# A minibinder in the PDZ groove of Disks large homolog 1

The starting design is a 94-residue minibinder that lays its C-terminal strand in the peptide-binding groove of a PDZ domain from human Disks large homolog 1. Every structure and binding outcome described here is computed, with no experimental measurement behind it.

Target sequence: EIKLIKGPKGLGFSIAGGVGNQHIPGDNSIYVTKIIEGGAAHKDGKLQIGDKLLAVNNVCLEEVTHEEAVTALKNTSDFVYLKVAKP

Starting binder sequence: PSFYFEFDGPISEKELKELQKEMEDIYEDLLKKYGGKKMSDKEIDKEAKEYYKNNPKKVKSLKKYLDRSMILAVLAVLLQFALAGKHHAYVHFV

Predicted complex (target, then binder):
């Protein structure tokens, strides 16, 4: 589990994937595509490119659409808990 | 290519459309130069910084809406996609 506190520009990473938007063929997972230099995720140091997001604040991100994952990440307050898996 | 990059910020739909066009042009440049090659994440970051330095006109267009860190992140993702031969994706920056 990774615990982040949003900075002034958000969490500082990007995602791709989701049902209908597969990042890796045959895989509907939500993947981290980039860690933004100087952002919250970068400063924390635990999140990595290629990590799967399994949940955010106990909202499951397995087998969801890209838009559903975006909505879940946007619905967070300052404290964000990420469950991740390494591919 | 059909890349849809989304940002959490005050970017209008018109401005985002302009960004998308510029990103597609950059992707085509990167695909032509790097398509089919393999690069580590560190090498990708280095090449993104080189592109930023060596293509001031393209960077200036992006600077209208994005800061340096975000531009470098976008370039790195576009390079990742060019290396993988990926032509379609939705990407969201949080």
């Amino acid at each position: 589990e990774i615990k982040l506190i949003k900075g002034p520009k958000g969490l500082g990473f990007s995602i791709a994937g989701g049902v209908g938007n597969q990042h890796i063929p045959g895989d509907n997972s939500i993947y981290v595509t980039k860690i933004i230099e100087g952002g919250a995720a970068h400063k924390d140091g635990k999140l990595q490119i290629g990590d799967k997001l399994l949940a955010v604040n106990n909202v499951c991100l397995e087998e969801v659409t890209h838009e559903e994952a975006v909505t879940a990440l946007k619905n967070t307050s300052d404290f964000v808990y990420l469950k991740v898996a390494k591919p | 290519p059909s890349f849809y990059f989304e940002f959490d910020g005050p970017i209008s739909e018109k401005e985002l459309k302009e960004l998308q066009k510029e990103m597609e042009d950059i992707y085509e440049d990167l695909l032509k130069k790097y398509g089919g090659k393999k690069m580590s994440d560190k090498e990708i970051d280095k090449e993104a910084k080189e592109y930023y330095k060596n293509n001031p006109k393209k960077v200036k267009s992006l600077k209208k809406y994005l800061d340096r860190s975000m531009i470098l992140a976008v370039l790195a993702v576009l390079l990742q996609f060019a290396l993988a031969g990926k032509h379609h994706a939705y990407v969201h920056f949080v």

The binder's last residue, V94, hydrogen-bonds to the backbone of target L11, G12 and F13. Binder H92 pairs with the backbone of target I15, F93 rests on target S14 and I36, and Y90 lies against target N21 and H66. Beside the groove, the binder's fourth helix covers target T33, K34 and I36, while binder D8, D45 and D67 form salt bridges with target K74, K34 and K9, respectively.

Each design below mutates the best binder so far, the incumbent, and is compared with it.

## The terminal pocket and the flanking helix

V94A shortens the terminal valine, which packs against target L11, F13 and L73. The mutation is predicted to improve binding, and this design becomes the incumbent. Alanine keeps the packing on target L11 and the backbone bonds to G12 and F13. Elsewhere, binder H92 gains packing on target I15, and binder D8 loses its salt bridge. A smaller terminus may let the strand settle differently in the groove.

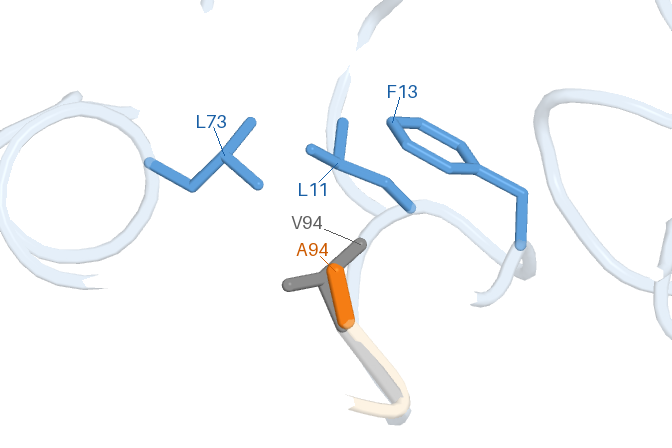
V94A beside target L11, F13 and L73, with the old side chain gray, the new one orange and target residues blue. Here and below, any dashes link polar atoms that lie close in one sampled model; some don't hold up in repeat predictions, and the text doesn't count them.

M70V/V77Y/V91P changes two helix residues that rest on target I36 and K34, plus a strand valine that grazes the groove's edge. The design is computed to be strongly unfavorable, and no reliable pose emerges. Proline could distort the strand or tyrosine could crowd the helix face, but their effects cannot be separated.

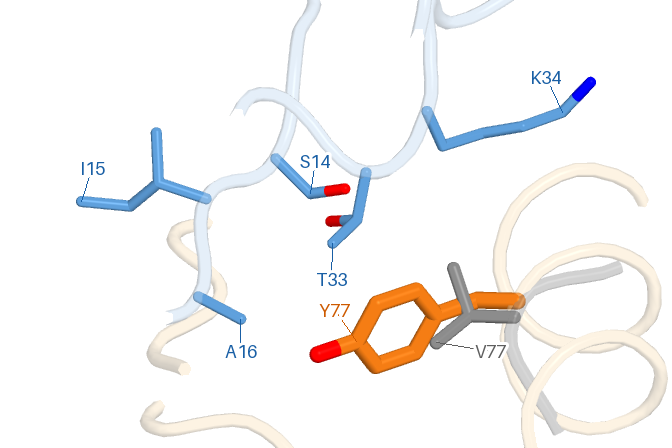
V77Y, overlaid on the incumbent's pose, near target S14, T33 and K34.

Y90P/A94V replaces the tyrosine lying on target N21 and H66 and returns valine to the spot beside target L11. It is predicted to bind much more weakly. Valine recovers its original contacts, while proline keeps the packing but loses the backbone hydrogen bond to target N21. Proline has no amide hydrogen and restricts the backbone, which plausibly adds to the cost of valine.

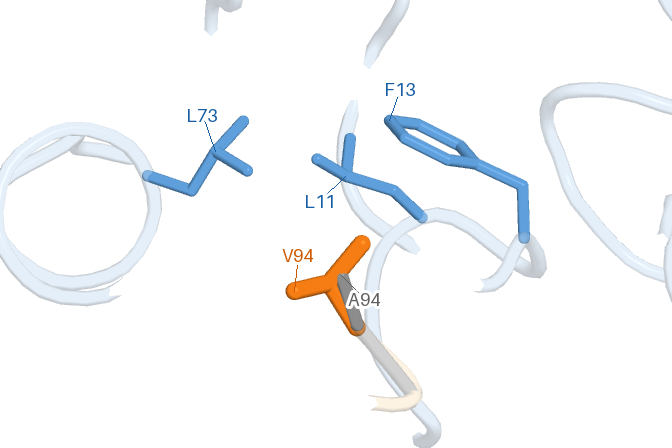
A94V among target L11, F13 and L73.

K49R/Q80M alters a lysine that brushes target E37 and a glutamine that hydrogen-bonds to the backbone of target T33. Predicted binding is essentially unchanged, so the incumbent stays. Methionine packs on target T33, and binder K86 gains a hydrogen bond to the backbone of target Q22, perhaps offsetting the lost bond.

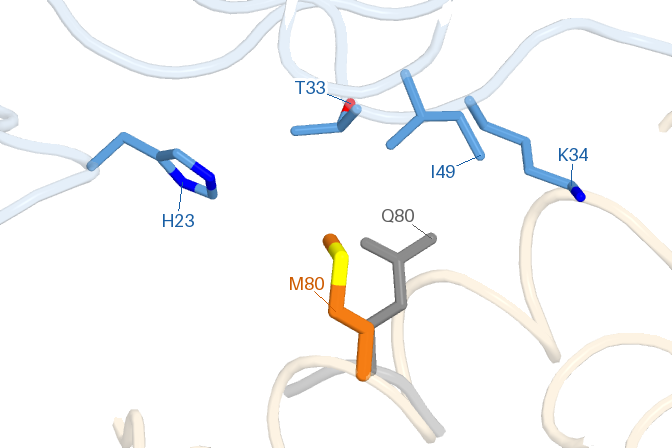
Q80M near target H23, T33, K34 and I49.

D8N/Y90P/A94V neutralizes an aspartate at the fringe of target K74 and repeats the mutations beside target N21 and L11. It underperforms badly in silico. Asparagine makes only glancing contacts, and the backbone bond to target N21 disappears again. A new hydrogen bond from binder K86 to target H23 appears insufficient to compensate.

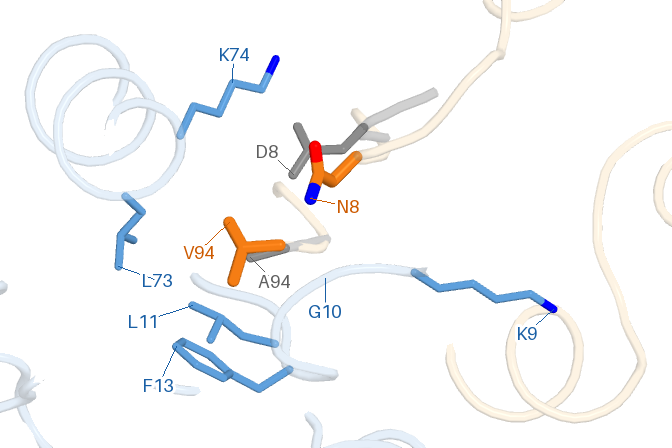
A94V and D8N with target K9, L11, F13, L73 and K74.

I11L/R68E/A94P changes two residues with no lasting target contact, along with the alanine bonded to target G12 and F13. The combination is predicted to diminish binding sharply, and the binder cannot be placed with confidence. The terminal proline is a likely suspect because it removes a backbone donor used in strand pairing, though the other mutations could disturb the fold.

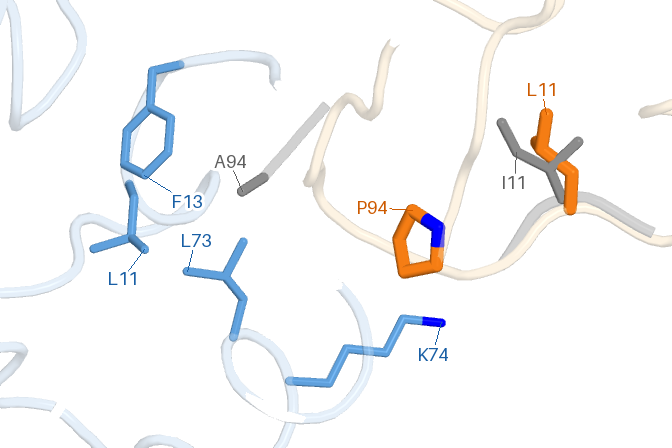
A94P and I11L, overlaid on the incumbent's pose, with target L11, F13, L73 and K74.

D45Q/D67E/A73Y alters the salt-bridge partners of target K34 and K9 and enlarges an alanine just within reach of target K34 and I36. It is computed to be highly unfavorable, leaving the pose uncertain. Losing a charge pair and forcing a ring into a narrow space are both possible causes.

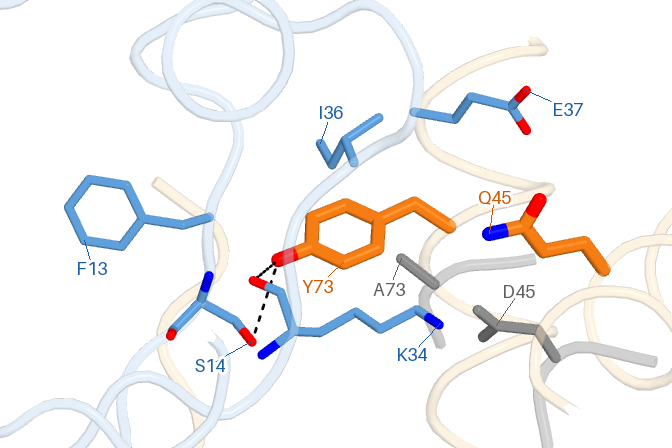
A73Y and D45Q near target S14, K34, I36 and E37.

## The strand along the groove

Y90F removes the hydroxyl from the ring lying on target N21 and H66. The design performs about the same in silico and is not carried forward. Phenylalanine preserves both the packing and the backbone bond, suggesting that this hydroxyl contributes little.

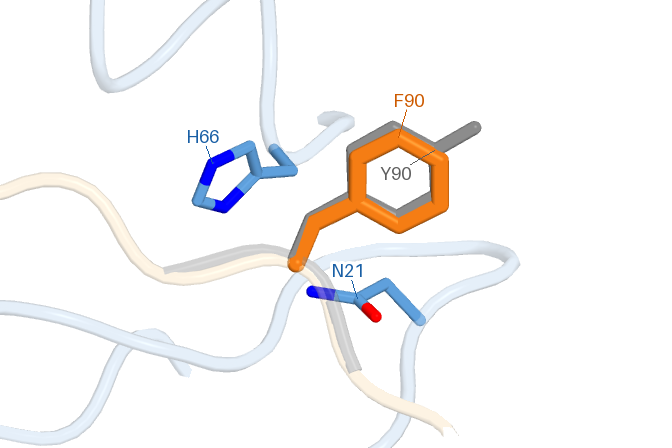
Y90F beside target N21 and H66.

Y90W/F93S/A94M changes the strand where it meets target N21 and H66, S14, and L11, respectively. It is predicted to impair binding severely, and no dependable arrangement of the complex is found. The larger side chains may fit poorly, while serine gives up an aromatic surface, but no single mutation can be blamed.

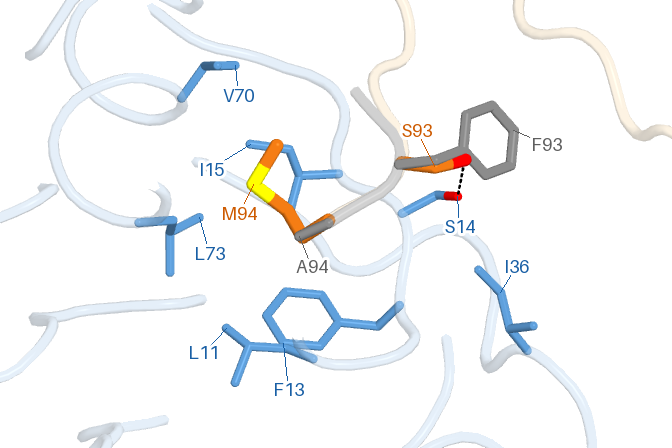
A94M and F93S with target L11, F13, S14, I36 and L73.

D8N/Y90R/H92Y replaces the aspartate near target K74, the tyrosine on target N21 and H66, and the histidine on target I15 and V70. The design is predicted to bind more tightly and becomes the incumbent, with A94 retained. Arginine keeps the old contacts and adds a salt bridge to target E67 and a hydrogen bond to the backbone of target G20. Binder Y92 extends its packing to target L73 and K74, while N8 only skims the target. The strand mutations probably supply the gain, one through charge pairing and the other through a larger ring against the target's helix, although neither is tested alone.

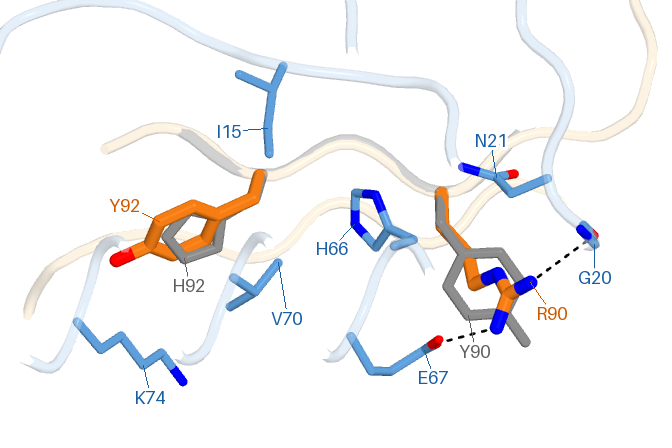
H92Y and Y90R with target I15, G20, N21, H66, E67, V70 and K74.

D41S/A94L changes an aspartate that grazes target I49 and the terminal alanine beside target L11. It is predicted to bind more weakly. Leucine packs on target F13 and L73, and its backbone bonds to target L11 in place of G12. Binder Y92 gains a hydrogen bond to target K74 but stops packing on I15, and the links from binder E6 to target K74 and binder R90 to target G20 vanish. A bulky terminus may shift the whole strand, consistent with alanine's advantage over valine.

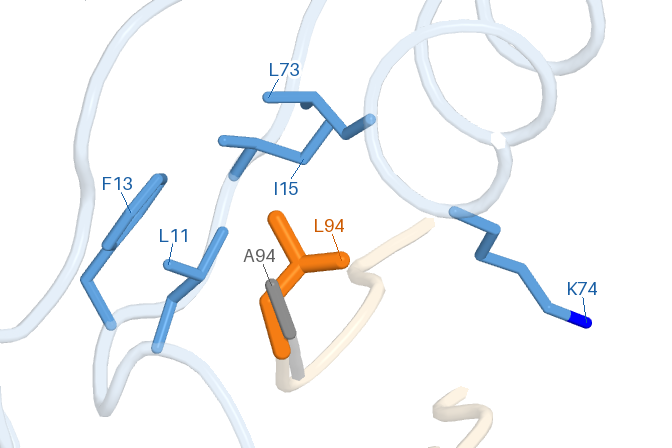
A94L among target L11, F13, I15, L73 and K74.

K86A/Y92L removes a lysine bonded to the backbone of target Q22 and H23, and the ring spanning target I15, V70, L73 and K74. The design underperforms by a wide margin in silico. Alanine makes no stable contact, leucine falls short of target K74, and binder E6 and R90 lose their links to target K74 and G20. Either the lost loop anchor or the reduced packing could be responsible.

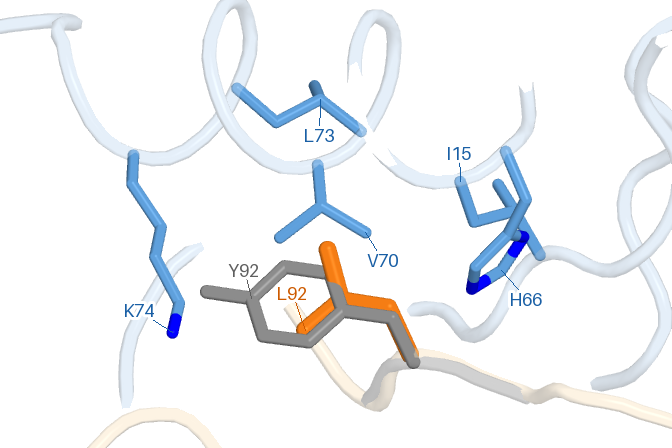
Y92L with target I15, H66, V70, L73 and K74.

A73I/Y92F enlarges the alanine near target K34 and I36 and takes the hydroxyl off the tyrosine lying along the target's helix. The pair is predicted to diminish binding greatly. Isoleucine packs on target K34 and I36, and phenylalanine keeps the tyrosine's contacts. However, binder S69 and M70 lose their contacts with target E37 and I36, and R90 loses its bond to target G20. Added bulk may push the binder's helix outward, though a role for the hydroxyl cannot be excluded.

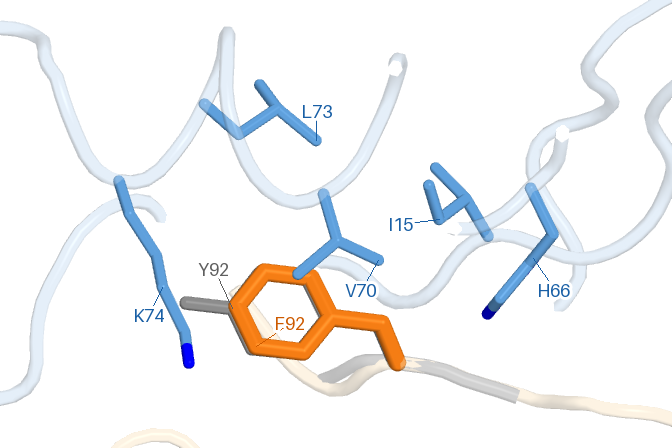
Y92F with target I15, H66, V70, L73 and K74.

## The rim of the groove and the scaffold behind it

A76T places a branched, polar side chain where alanine rests on target K34. It is computed to be unfavorable. Threonine maintains that contact, but neighboring binder V77 loses its own, suggesting that a small residue here lets the helix lie close.

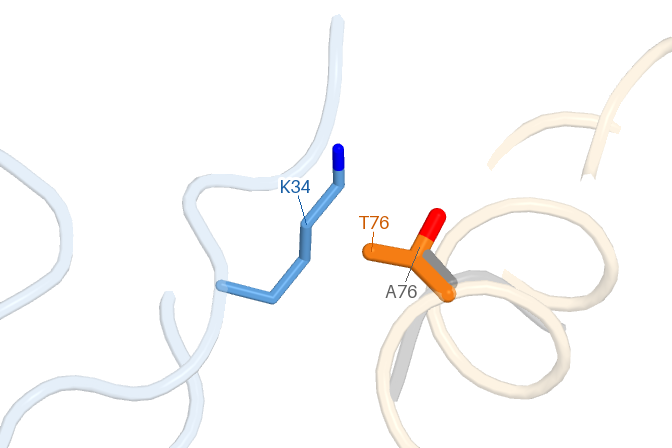
A76T beside target K34.

P1S/L19I changes the binder's N-terminus and a residue in its first helix, neither in steady contact with the target. The design outperforms the incumbent in silico and takes its place. Neither new residue engages the target, so the contacts do not explain the gain.

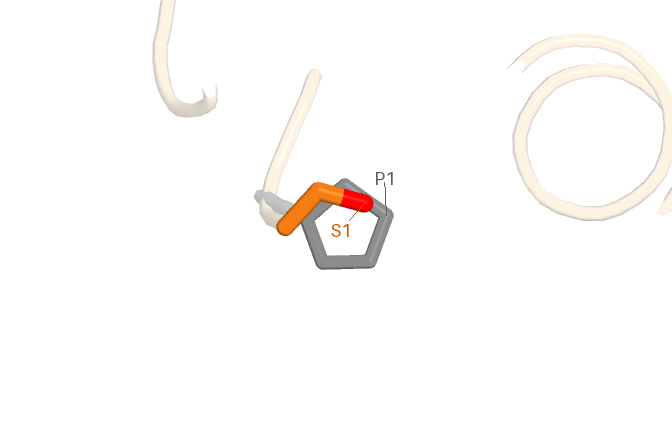
P1S, with no target residue close enough to be drawn.

V91R puts a long, charged side chain in place of the valine that lightly touches target S14, I15, A16, T33 and H66. It is predicted to impair binding substantially. Arginine packs on target A16 and T33, but binder Q80 and K86 lose their hydrogen bonds to the backbone of target T33, Q22 and H23. It probably gains its contacts by displacing these neighbors.

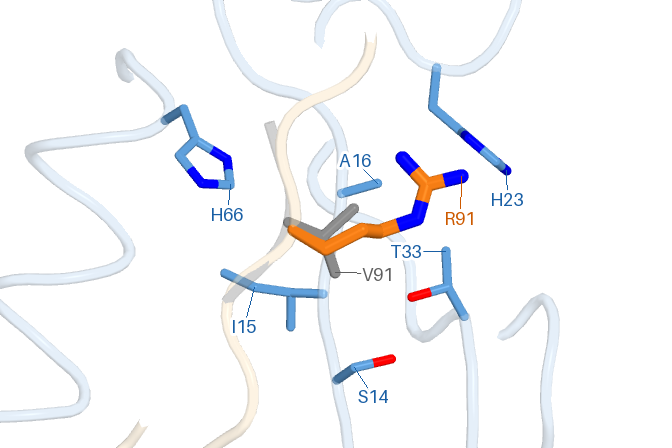
V91R near target S14, A16, H23, T33 and H66.

D67N/V77I neutralizes the salt-bridge partner of target K9 and enlarges the valine on target K34. Computed binding stays about level, and the incumbent is kept. The salt bridge disappears, while isoleucine adds packing on target T33 and binder F93 gains it on target I36. The effects may cancel, or each may be small.

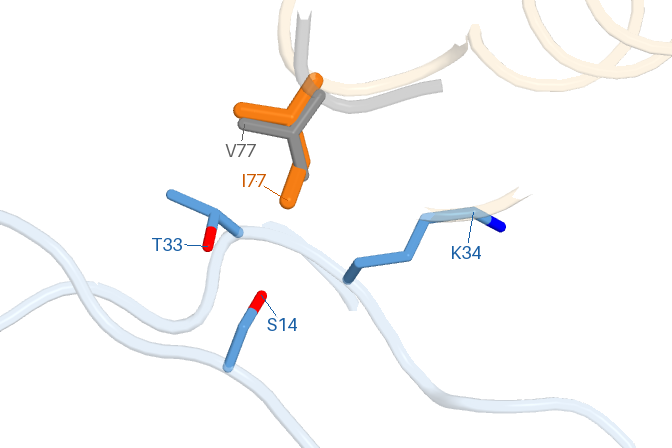
V77I beside target S14, T33 and K34.

E6D/K57D shortens the glutamate paired with target K74 and reverses a charge that has no steady target partner. The design is predicted to be neutral for binding and is not adopted. Aspartate preserves the salt bridge, suggesting that either acidic side chain can serve.

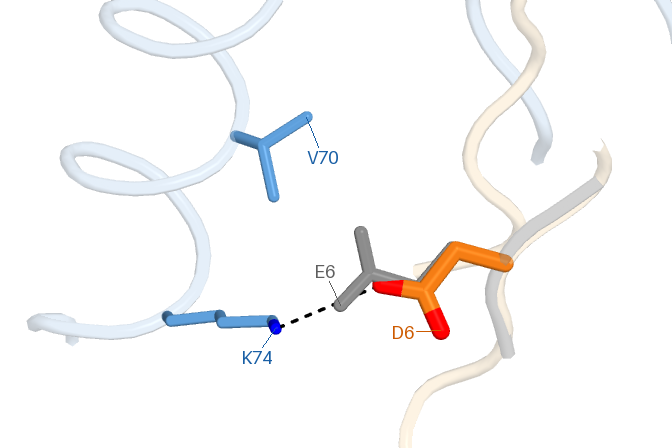
E6D near target V70 and K74.

## The interface as a whole

The best design overall carries P1S/D8N/L19I/Y90R/H92Y/V94A. It is predicted to bind far more tightly than the starting design, and its interface is modelled with confidence.

Final binder sequence: SSFYFEFNGPISEKELKEIQKEMEDIYEDLLKKYGGKKMSDKEIDKEAKEYYKNNPKKVKSLKKYLDRSMILAVLAVLLQFALAGKHHARVYFA

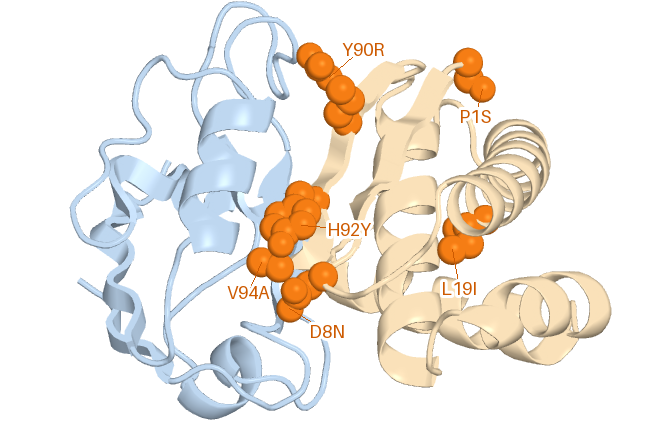
The final complex, with the target pale blue, the binder pale orange and side chains that differ from the start as orange spheres.

The predictions favor a C-terminal strand that keeps its backbone bonds to target G12, F13, I15 and N21. At binder position 94 they favor alanine, even though larger side chains reach farther into the pocket. They also favor the combination of tyrosine at 92, spread over target I15, V70, L73 and K74, and arginine at 90, reaching target G20 and E67.

Around the groove, the favored designs keep alanines at binder positions 73 and 76, a modest hydrophobic residue at 77 and valine at 91. They retain binder D45 opposite target K34, with binder Q80 and K86 donating hydrogen bonds to the target's backbone. The predictions argue against proline in the terminal strand and extra bulk at its tip or beneath the flanking helix, though much of that evidence comes from combined mutations. Against this target, they favor new contacts that leave the neighboring hydrogen bonds and packing in place.